# Fitting a nanobody to a PadR-family regulator

Let's begin with a glutamate. It sat on a helix of our target, a PadR-family DNA-binding transcriptional regulator from Actinomycetes, and the starting nanobody surrounded it with salt bridges, hydrogen bonds and an aromatic ring.

Target sequence: MTSRGNLSPVVLAVLALLAEGPRHAYGMQQLIKERGVDLVVNVRTRSGLHTALDRLVRDGLVRVHAVERAERRPERTLYAITETGREALLAAVRSGISAPAAEFPLFPAAVSFLHLLTPEDTLVHLRQRIEALRQQLDTTEAVLQASHKAYVPRLHLLEHEHRTAVVTAELAWLHGVCEDLETGELGWEPYC

Starting nanobody: QVQLQESGGGLVQPGGSLRLSCAASGFTVGDYYMSWVRQAPGEGREWVSSISAGNGATYYADSVKGRFTIARDNVKNTLYLLMDSLKSDDTAVYYCARFSPGKGELSWGQGTQVTVSS

Modelled complex:
Amino acid sequence: MTSRGNLSPVVLAVLALLAEGPRHAYGMQQLIKERGVDLVVNVRTRSGLHTALDRLVRDGLVRVHAVERAERRPERTLYAITETGREALLAAVRSGISAPAAEFPLFPAAVSFLHLLTPEDTLVHLRQRIEALRQQLDTTEAVLQASHKAYVPRLHLLEHEHRTAVVTAELAWLHGVCEDLETGELGWEPYC
Amino acid sequence: QVQLQESGGGLVQPGGSLRLSCAASGFTVGDYYMSWVRQAPGEGREWVSSISAGNGATYYADSVKGRFTIARDNVKNTLYLLMDSLKSDDTAVYYCARFSPGKGELSWGQGTQVTVSS
């Protein structure tokens, strides 16, 4: 019955919030947004949050702590982490930082099929990607700058530092590929 | 609406003590990274102390370590700075700040004056 290995990022985030104390789903959704958790974890919808909570309760990592009923208000469930949940959380964090998991993001997959496009069409779309990633960097840099002015310890900024490093490396690669397409150093005949 | 209201400043003698309060509304103090920052006349703002969301880990500038204590009371929704062994160098306006990383925003109070003078 041990929940070993791969807690999804959403499940990990929910469990980590509940480790701080009992919370309603609404309160967790607000904190995810306010703390920028949704910048690194895809947990933007209420349904995704409730699905994670239902799984955690079913697995015994979280329990219903109280159900609040008030006149003219919807029922609100207060969730709390269990001791098994605390143990699973720590194990998942240790595993998550030590073992590189196989992840299958869309962009590398799409890149492996560029032979289906012309070099000219490829260049147009990679330039669009550069602009989108540039904007993501601007957003992350603004958060880091504000965090430094607020004297937030670096420990709480490491996930943003990592995201910045990854996006910066991808931008460097994209600029190189786009230059090679522009000069003709990289070219091909479309497969179709 | 997020609001922060500092109080508890005043005139004290060197070696004295004060407790500053920051009453918060529109959010729960325990859910956010909260800080005290001070500004002496003619100077830039200087970080003093912070308390993390959740478990409440505390952090202090070297200049106040051992003399100041940050605390919070989630029931009263209030952040505190307990200042002991005050020195003339502690004279400043003290501000309470809330950080929201998701928005990249700092929210400040209006500040409370602390004057350490004989």

Every structure and outcome here came from computer prediction, with nothing measured at the bench.

That glutamate, target Glu34, met the binder's Tyr32 in CDR1 and Arg98, Ser100, Gly102 and Lys103 in CDR3. Nearby, binder Asp31 paired with target Arg23. On a second patch, binder Tyr33 and Phe99 lay against the helix and loop running from target Ala146 to Pro153. Each trial edited the best nanobody so far, which we'll call the parent.

## Trial 1

Asp31Ile + Tyr32Asp was predicted to impair binding severely. In the parent, Asp31 had formed a salt bridge with target Arg23, and Tyr32 had rested against target Glu34. The variant could not be placed reliably, but it plausibly suffered from removing an acid beside an arginine while adding one beside a glutamate.

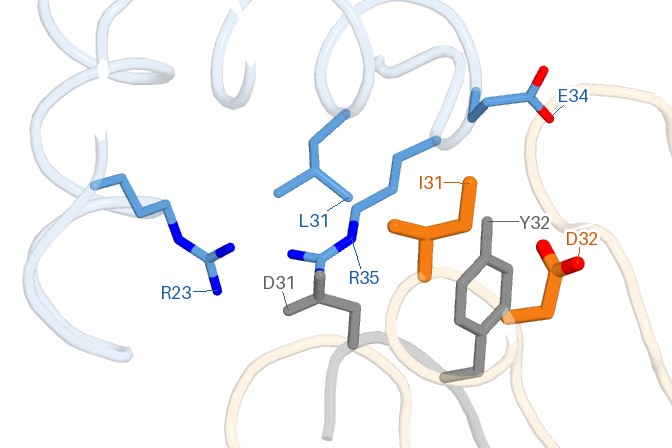
Asp31Ile + Tyr32Asp, with old side chains gray, new ones orange, and target Arg23, Leu31, Glu34 and Arg35 blue. Dashes in these pictures mark polar contacts in a single prediction; some don't hold up in repeat predictions, and the text doesn't count them.

## Trial 2

Pro101Trp + Gly102Lys came out behind in the prediction. In CDR3, Pro101 had leaned on target Arg35, while Gly102 had hydrogen-bonded to target Glu34, backbone to backbone. No dependable pose emerged. Proline and glycine both have unusual backbone preferences, so replacing them may have reshaped the loop.

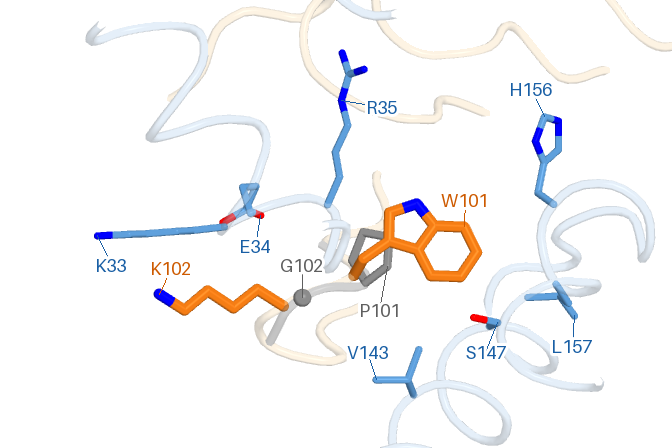
Pro101Trp + Gly102Lys near target Lys33, Glu34 and Arg35.

## Trial 3

With Ser50Arg + Phe99Arg, predicted binding was far weaker. Ser50 in CDR2 had only grazed target Tyr151, but Phe99 had nestled among target Ala146, Ser147, Ala150 and Val152. That largely nonpolar patch probably suited a charge poorly, though with two edits and an uncertain pose we couldn't assign blame.

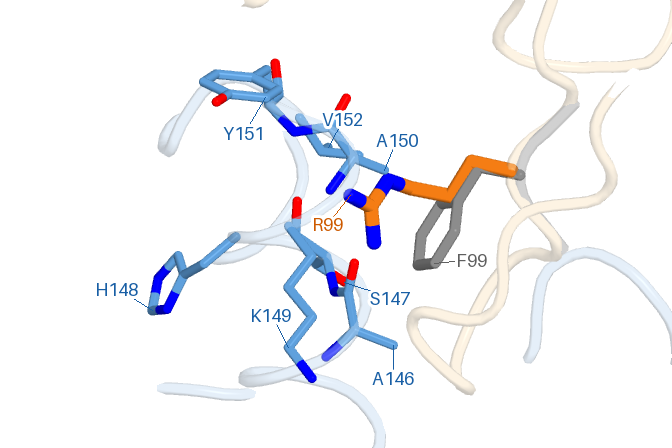
Phe99Arg, laid onto the parent's pose, beside target Ala146, Ser147, Ala150 and Val152.

## Trial 4

Lys103Ser + Gly104Tyr left predicted binding about the same, so the parent stayed. Shortening Lys103 cost CDR3 a salt bridge to target Glu34, while the new tyrosine lay against target Ala142 and Val143. Perhaps loss and gain cancelled, or perhaps neither mattered much.

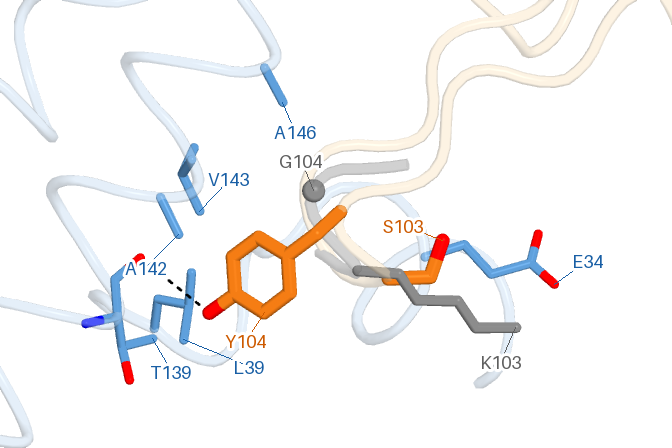
Lys103Ser + Gly104Tyr with target Glu34, Ala142, Val143 and Ala146.

## Trial 5

Asp31Pro + Ser52Asn fell far behind in the prediction. Asp31 had engaged target Arg23, Leu31 and Arg35, and Ser52 in CDR2 had hydrogen-bonded to target His156. The variant's placement was unreliable. Proline, lacking both a charge and a backbone NH, may have disrupted the first group of contacts.

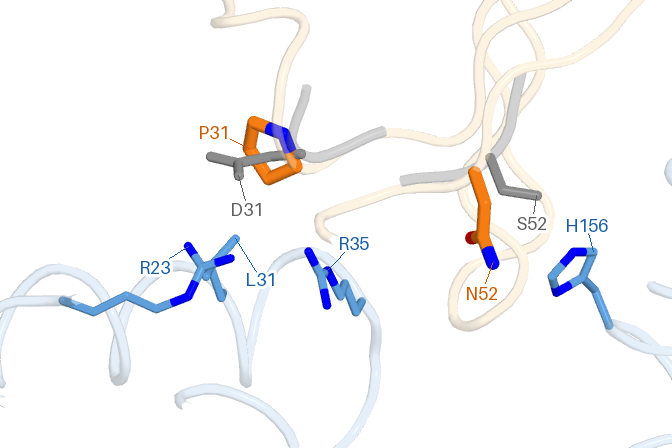
Asp31Pro + Ser52Asn with target Arg23, Leu31, Arg35 and His156.

## Trial 6

Tyr33Trp + Leu106Asp came out roughly level in the prediction and was not kept. The larger ring reached target His156 but gave up tyrosine's contacts with target Tyr151. In CDR3, Asp106 scarcely reached target Ala150, where leucine had packed. Meanwhile, target Glu34 gained a hydrogen bond from binder Tyr32 and lost one from binder Ser100.

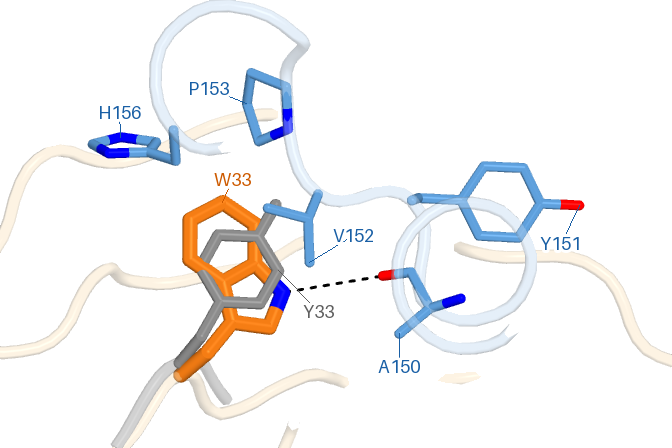
Tyr33Trp beside target Tyr151, Val152, Pro153 and His156.

## Trial 7

For Asp31Tyr + Phe99Lys, predicted binding was much weaker. The pair removed the acid facing target Arg23 and put a charge where a ring had covered target Ala150 and Val152. Either could have been costly, and there was no trustworthy pose to consult.

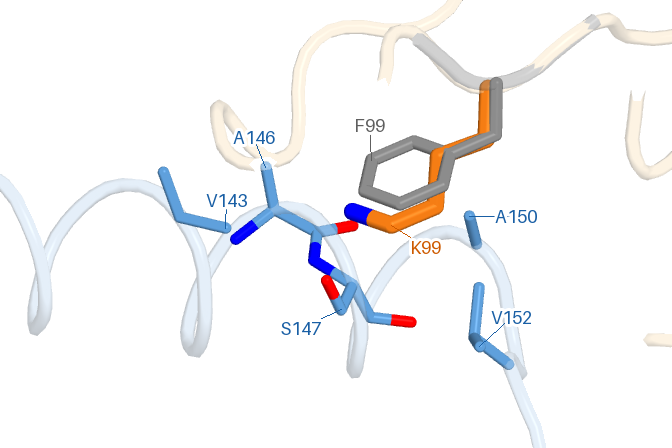
Phe99Lys, laid onto the parent's pose, among target Ala146, Ser147, Ala150 and Val152.

## Trial 8

Tyr33Trp + Gly104Ala was predicted to improve binding, and this became the parent. Trp33 kept the packing against target Tyr151, Val152 and Pro153, while its hydrogen bond went to the backbone of target Ala150 in place of Tyr151. Alanine's methyl group met target Ala142. Remember that the same tryptophan brought no net gain alongside Leu106Asp, so the accompanying edit evidently mattered.

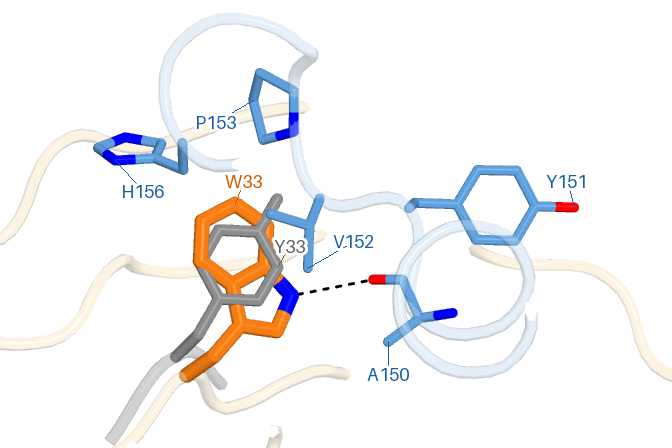
Tyr33Trp with target Ala150, Tyr151, Val152 and Pro153.

## Trial 9

Tyr32Phe + Phe99His made little difference to predicted binding and was not carried forward. Phe32 lay against target Leu31 and Glu34, just as tyrosine had. His99 lost touch with target Ala146 but hydrogen-bonded to target Ser147. Keeping a ring at each position probably preserved most of the fit.

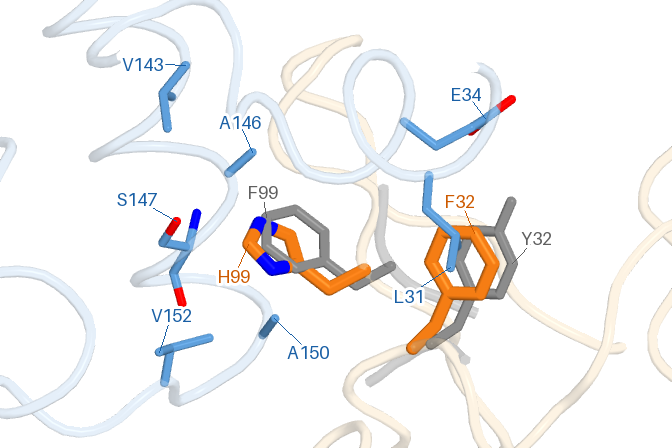
Tyr32Phe + Phe99His with target Leu31, Glu34, Ser147 and Val152.

## Trial 10

Asp31Glu + Pro101His was predicted to impair binding. The longer acid bridged to both Arg23 and Arg35 on the target, but also approached target Glu20. His101 added contacts with target Val152 and the Glu34 backbone. Like-charge repulsion, or the cost of fitting a new ring into CDR3, may have outweighed those gains.

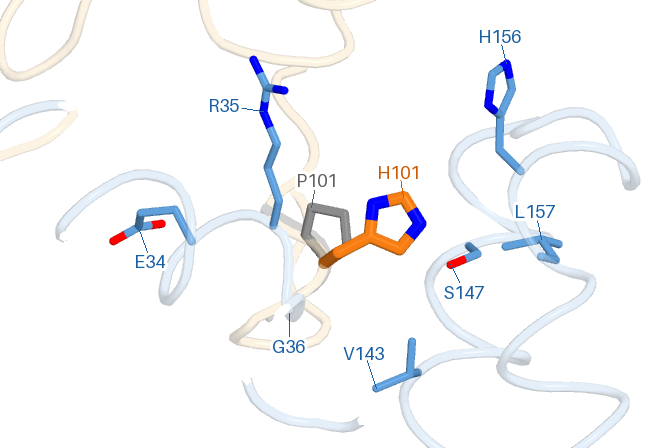
Pro101His near target Glu34, Arg35 and Gly36.

## Trial 11

Predicted binding was far weaker with Tyr32Lys + Ala53Gln. Lys32 formed a salt bridge with target Glu34, and Gln53 in CDR2 met target Arg35. But the ring's packing on target Leu31 and Glu34 vanished, as did binder Lys103's salt bridge and binder Asp31's backbone hydrogen bond. The new contacts seemed to come at the expense of an existing network.

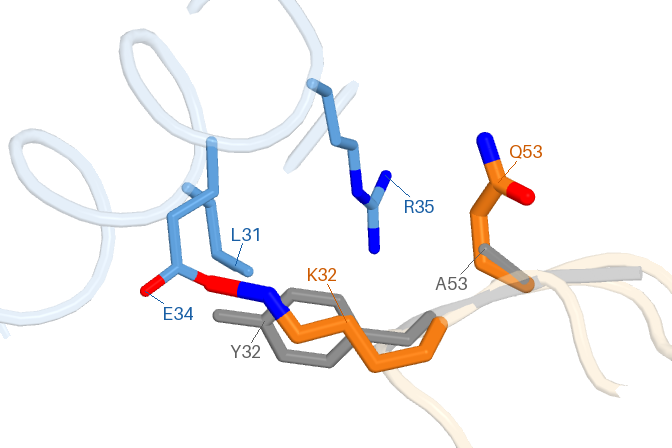
Tyr32Lys + Ala53Gln beside target Leu31, Glu34 and Arg35.

## Trial 12

Trp33Tyr + Ser100Asn came out far behind in the prediction. The restored tyrosine again bonded to the backbone of target Tyr151. Ser100 had made two hydrogen bonds with target Glu34, whereas asparagine hardly touched it, and binder Lys103's salt bridge went too. Serine's small size may have mattered here, although the reversion could have shared the blame.

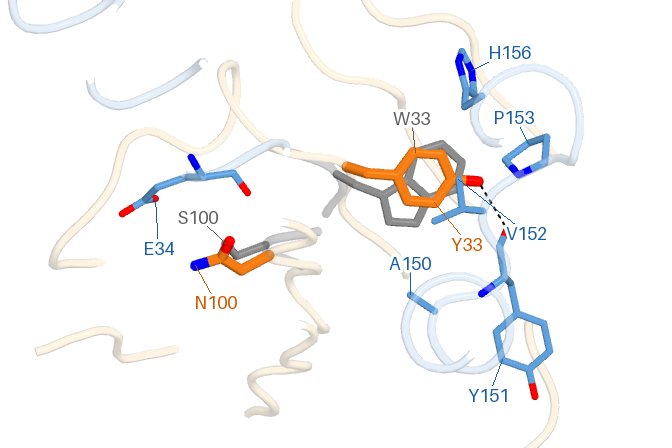
Trp33Tyr + Ser100Asn with target Glu34, Tyr151, Val152 and Pro153.

## Trial 13

Trp33Phe + Arg98Tyr weakened predicted binding. Phenylalanine still covered target Tyr151 through Pro153, but its ring had no donor for the backbone of target Ala150. Tyr98 found no lasting contact to replace arginine's salt bridge with target Glu34. Each edit thus removed a polar interaction, and either might explain the result.

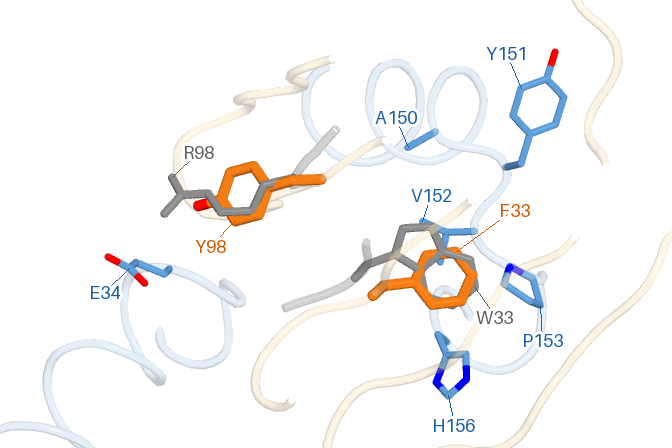
Trp33Phe + Arg98Tyr with target Glu34 and Ala150 through Pro153.

## Trial 14

The prediction put Ala53Glu + Phe99Val behind the parent. Glu53 rested against target Arg35 but brought its charge close to target Glu20. Valine kept contact with target Ala150 and Val152 while falling short of Ala146 and Ser147. Repulsion and thinner packing were both plausible costs.

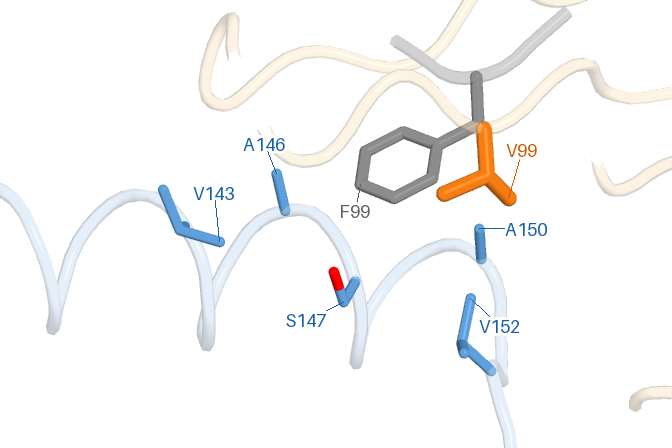
Phe99Val among target Ala146, Ser147, Ala150 and Val152.

## Trial 15

With Asn55Phe + Pro101Ile, predicted binding was stronger, and both edits passed into the parent. Asn55 in CDR2 had made no consistent contact, whereas phenylalanine lay against target Ala19 and Glu20. Ile101 traded proline's packing on target Arg35 for a backbone hydrogen bond with target Glu34.

Elsewhere, binder Asp31 gained a salt bridge to target Arg35, though Trp33's bond to target Ala150 and Ala104's contact with target Ala142 disappeared. The wider footprint, the adjusted CDR3 or both could have supplied the gain.

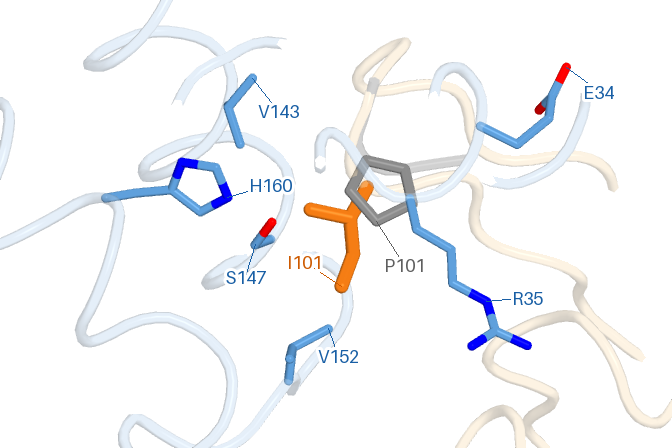
Pro101Ile near target Glu34, Arg35 and Val152.

## Trial 16

Ile101Tyr + Gly102His was predicted to impair binding. Tyr101 packed against target Arg35 and Val152, and His102 against target Lys33 and Glu34. However, binder positions 100 and 101 lost their hydrogen bonds to the Glu34 backbone, and Asp31 lost its bridge to target Arg35. The two rings may have crowded the loop out of alignment.

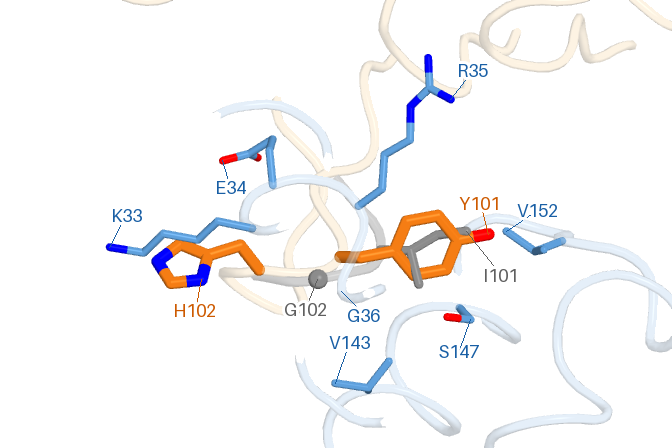
Ile101Tyr + Gly102His with target Lys33, Glu34, Arg35 and Val152.

## Trial 17

Tyr32Arg + Phe55His gave weaker predicted binding. Arginine replaced tyrosine's hydrogen bond to target Glu34 with a salt bridge, while the more polar His55 let go of target Ala19 and Glu20. The new charge pair apparently could not make up for what the original rings had provided.

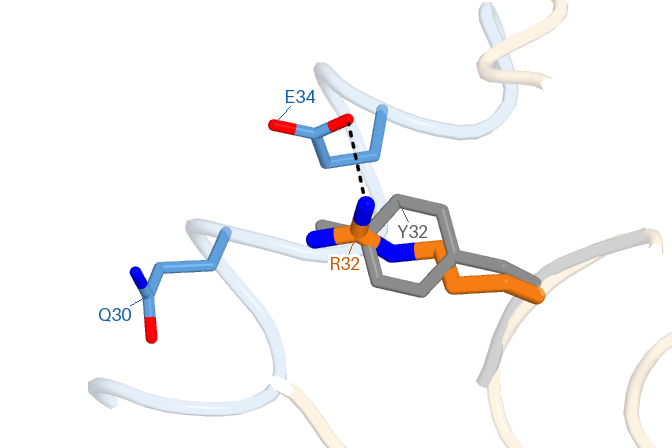
Tyr32Arg beside target Gln30 and Glu34.

## Trial 18

Ala53Lys + Gly54Lys landed far behind in the prediction. These small CDR2 residues had only brushed the target. Lys54 now touched target Glu20, but Lys53 sat against the like-charged target Arg35, and binder Phe55 lost contact with target Ala19. Both charge and bulk may have contributed.

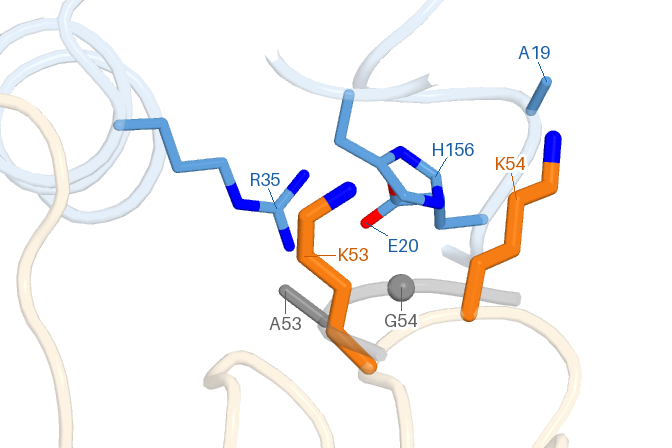
Ala53Lys + Gly54Lys with target Ala19, Glu20 and Arg35.

## What this target wanted

So where did we end up? The best design came from trial 15 and carried Tyr33Trp + Asn55Phe + Pro101Ile + Gly104Ala. Its predicted binding was far stronger than the starting nanobody's, with moderate confidence in the modelled interface.

Final nanobody: QVQLQESGGGLVQPGGSLRLSCAASGFTVGDYWMSWVRQAPGEGREWVSSISAGFGATYYADSVKGRFTIARDNVKNTLYLLMDSLKSDDTAVYYCARFSIGKAELSWGQGTQVTVSS

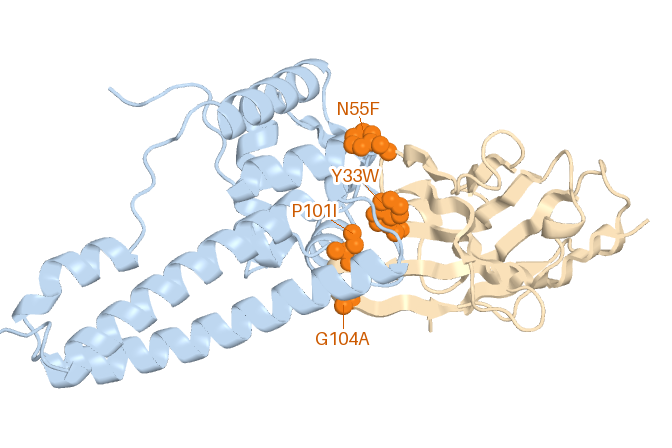
The final complex, with the target pale blue, the binder pale orange, and side chains that differ from the start as orange spheres.

Since the edits all came in pairs, take each lesson as an inference. Around target Glu34, the predictions favored a binder with an aromatic ring at 32, serine at 100, and backbone hydrogen bonds from Ile101 and Gly102. Lys103 added a salt bridge, though it was once replaced without net cost. Facing target Arg23 and Arg35, they favored the short acid Asp31.

Along target Ala146 to His156, the predictions favored rings: the binder's Trp33, and Phe99, where histidine also seemed tolerated. A small alanine at 104 accompanied one gain, and Phe55, reaching target Ala19 and Glu20, accompanied the other.

And what should you avoid on the binder? Designs fell behind in the predictions when they replaced Asp31, put a positive charge at 32 or 99, placed an aromatic ring at 101, or carried a long polar side chain at 53, near the opposite charges of target Glu20 and Arg35. Several of them made new contacts, so always ask what an edit displaced as well as what it added.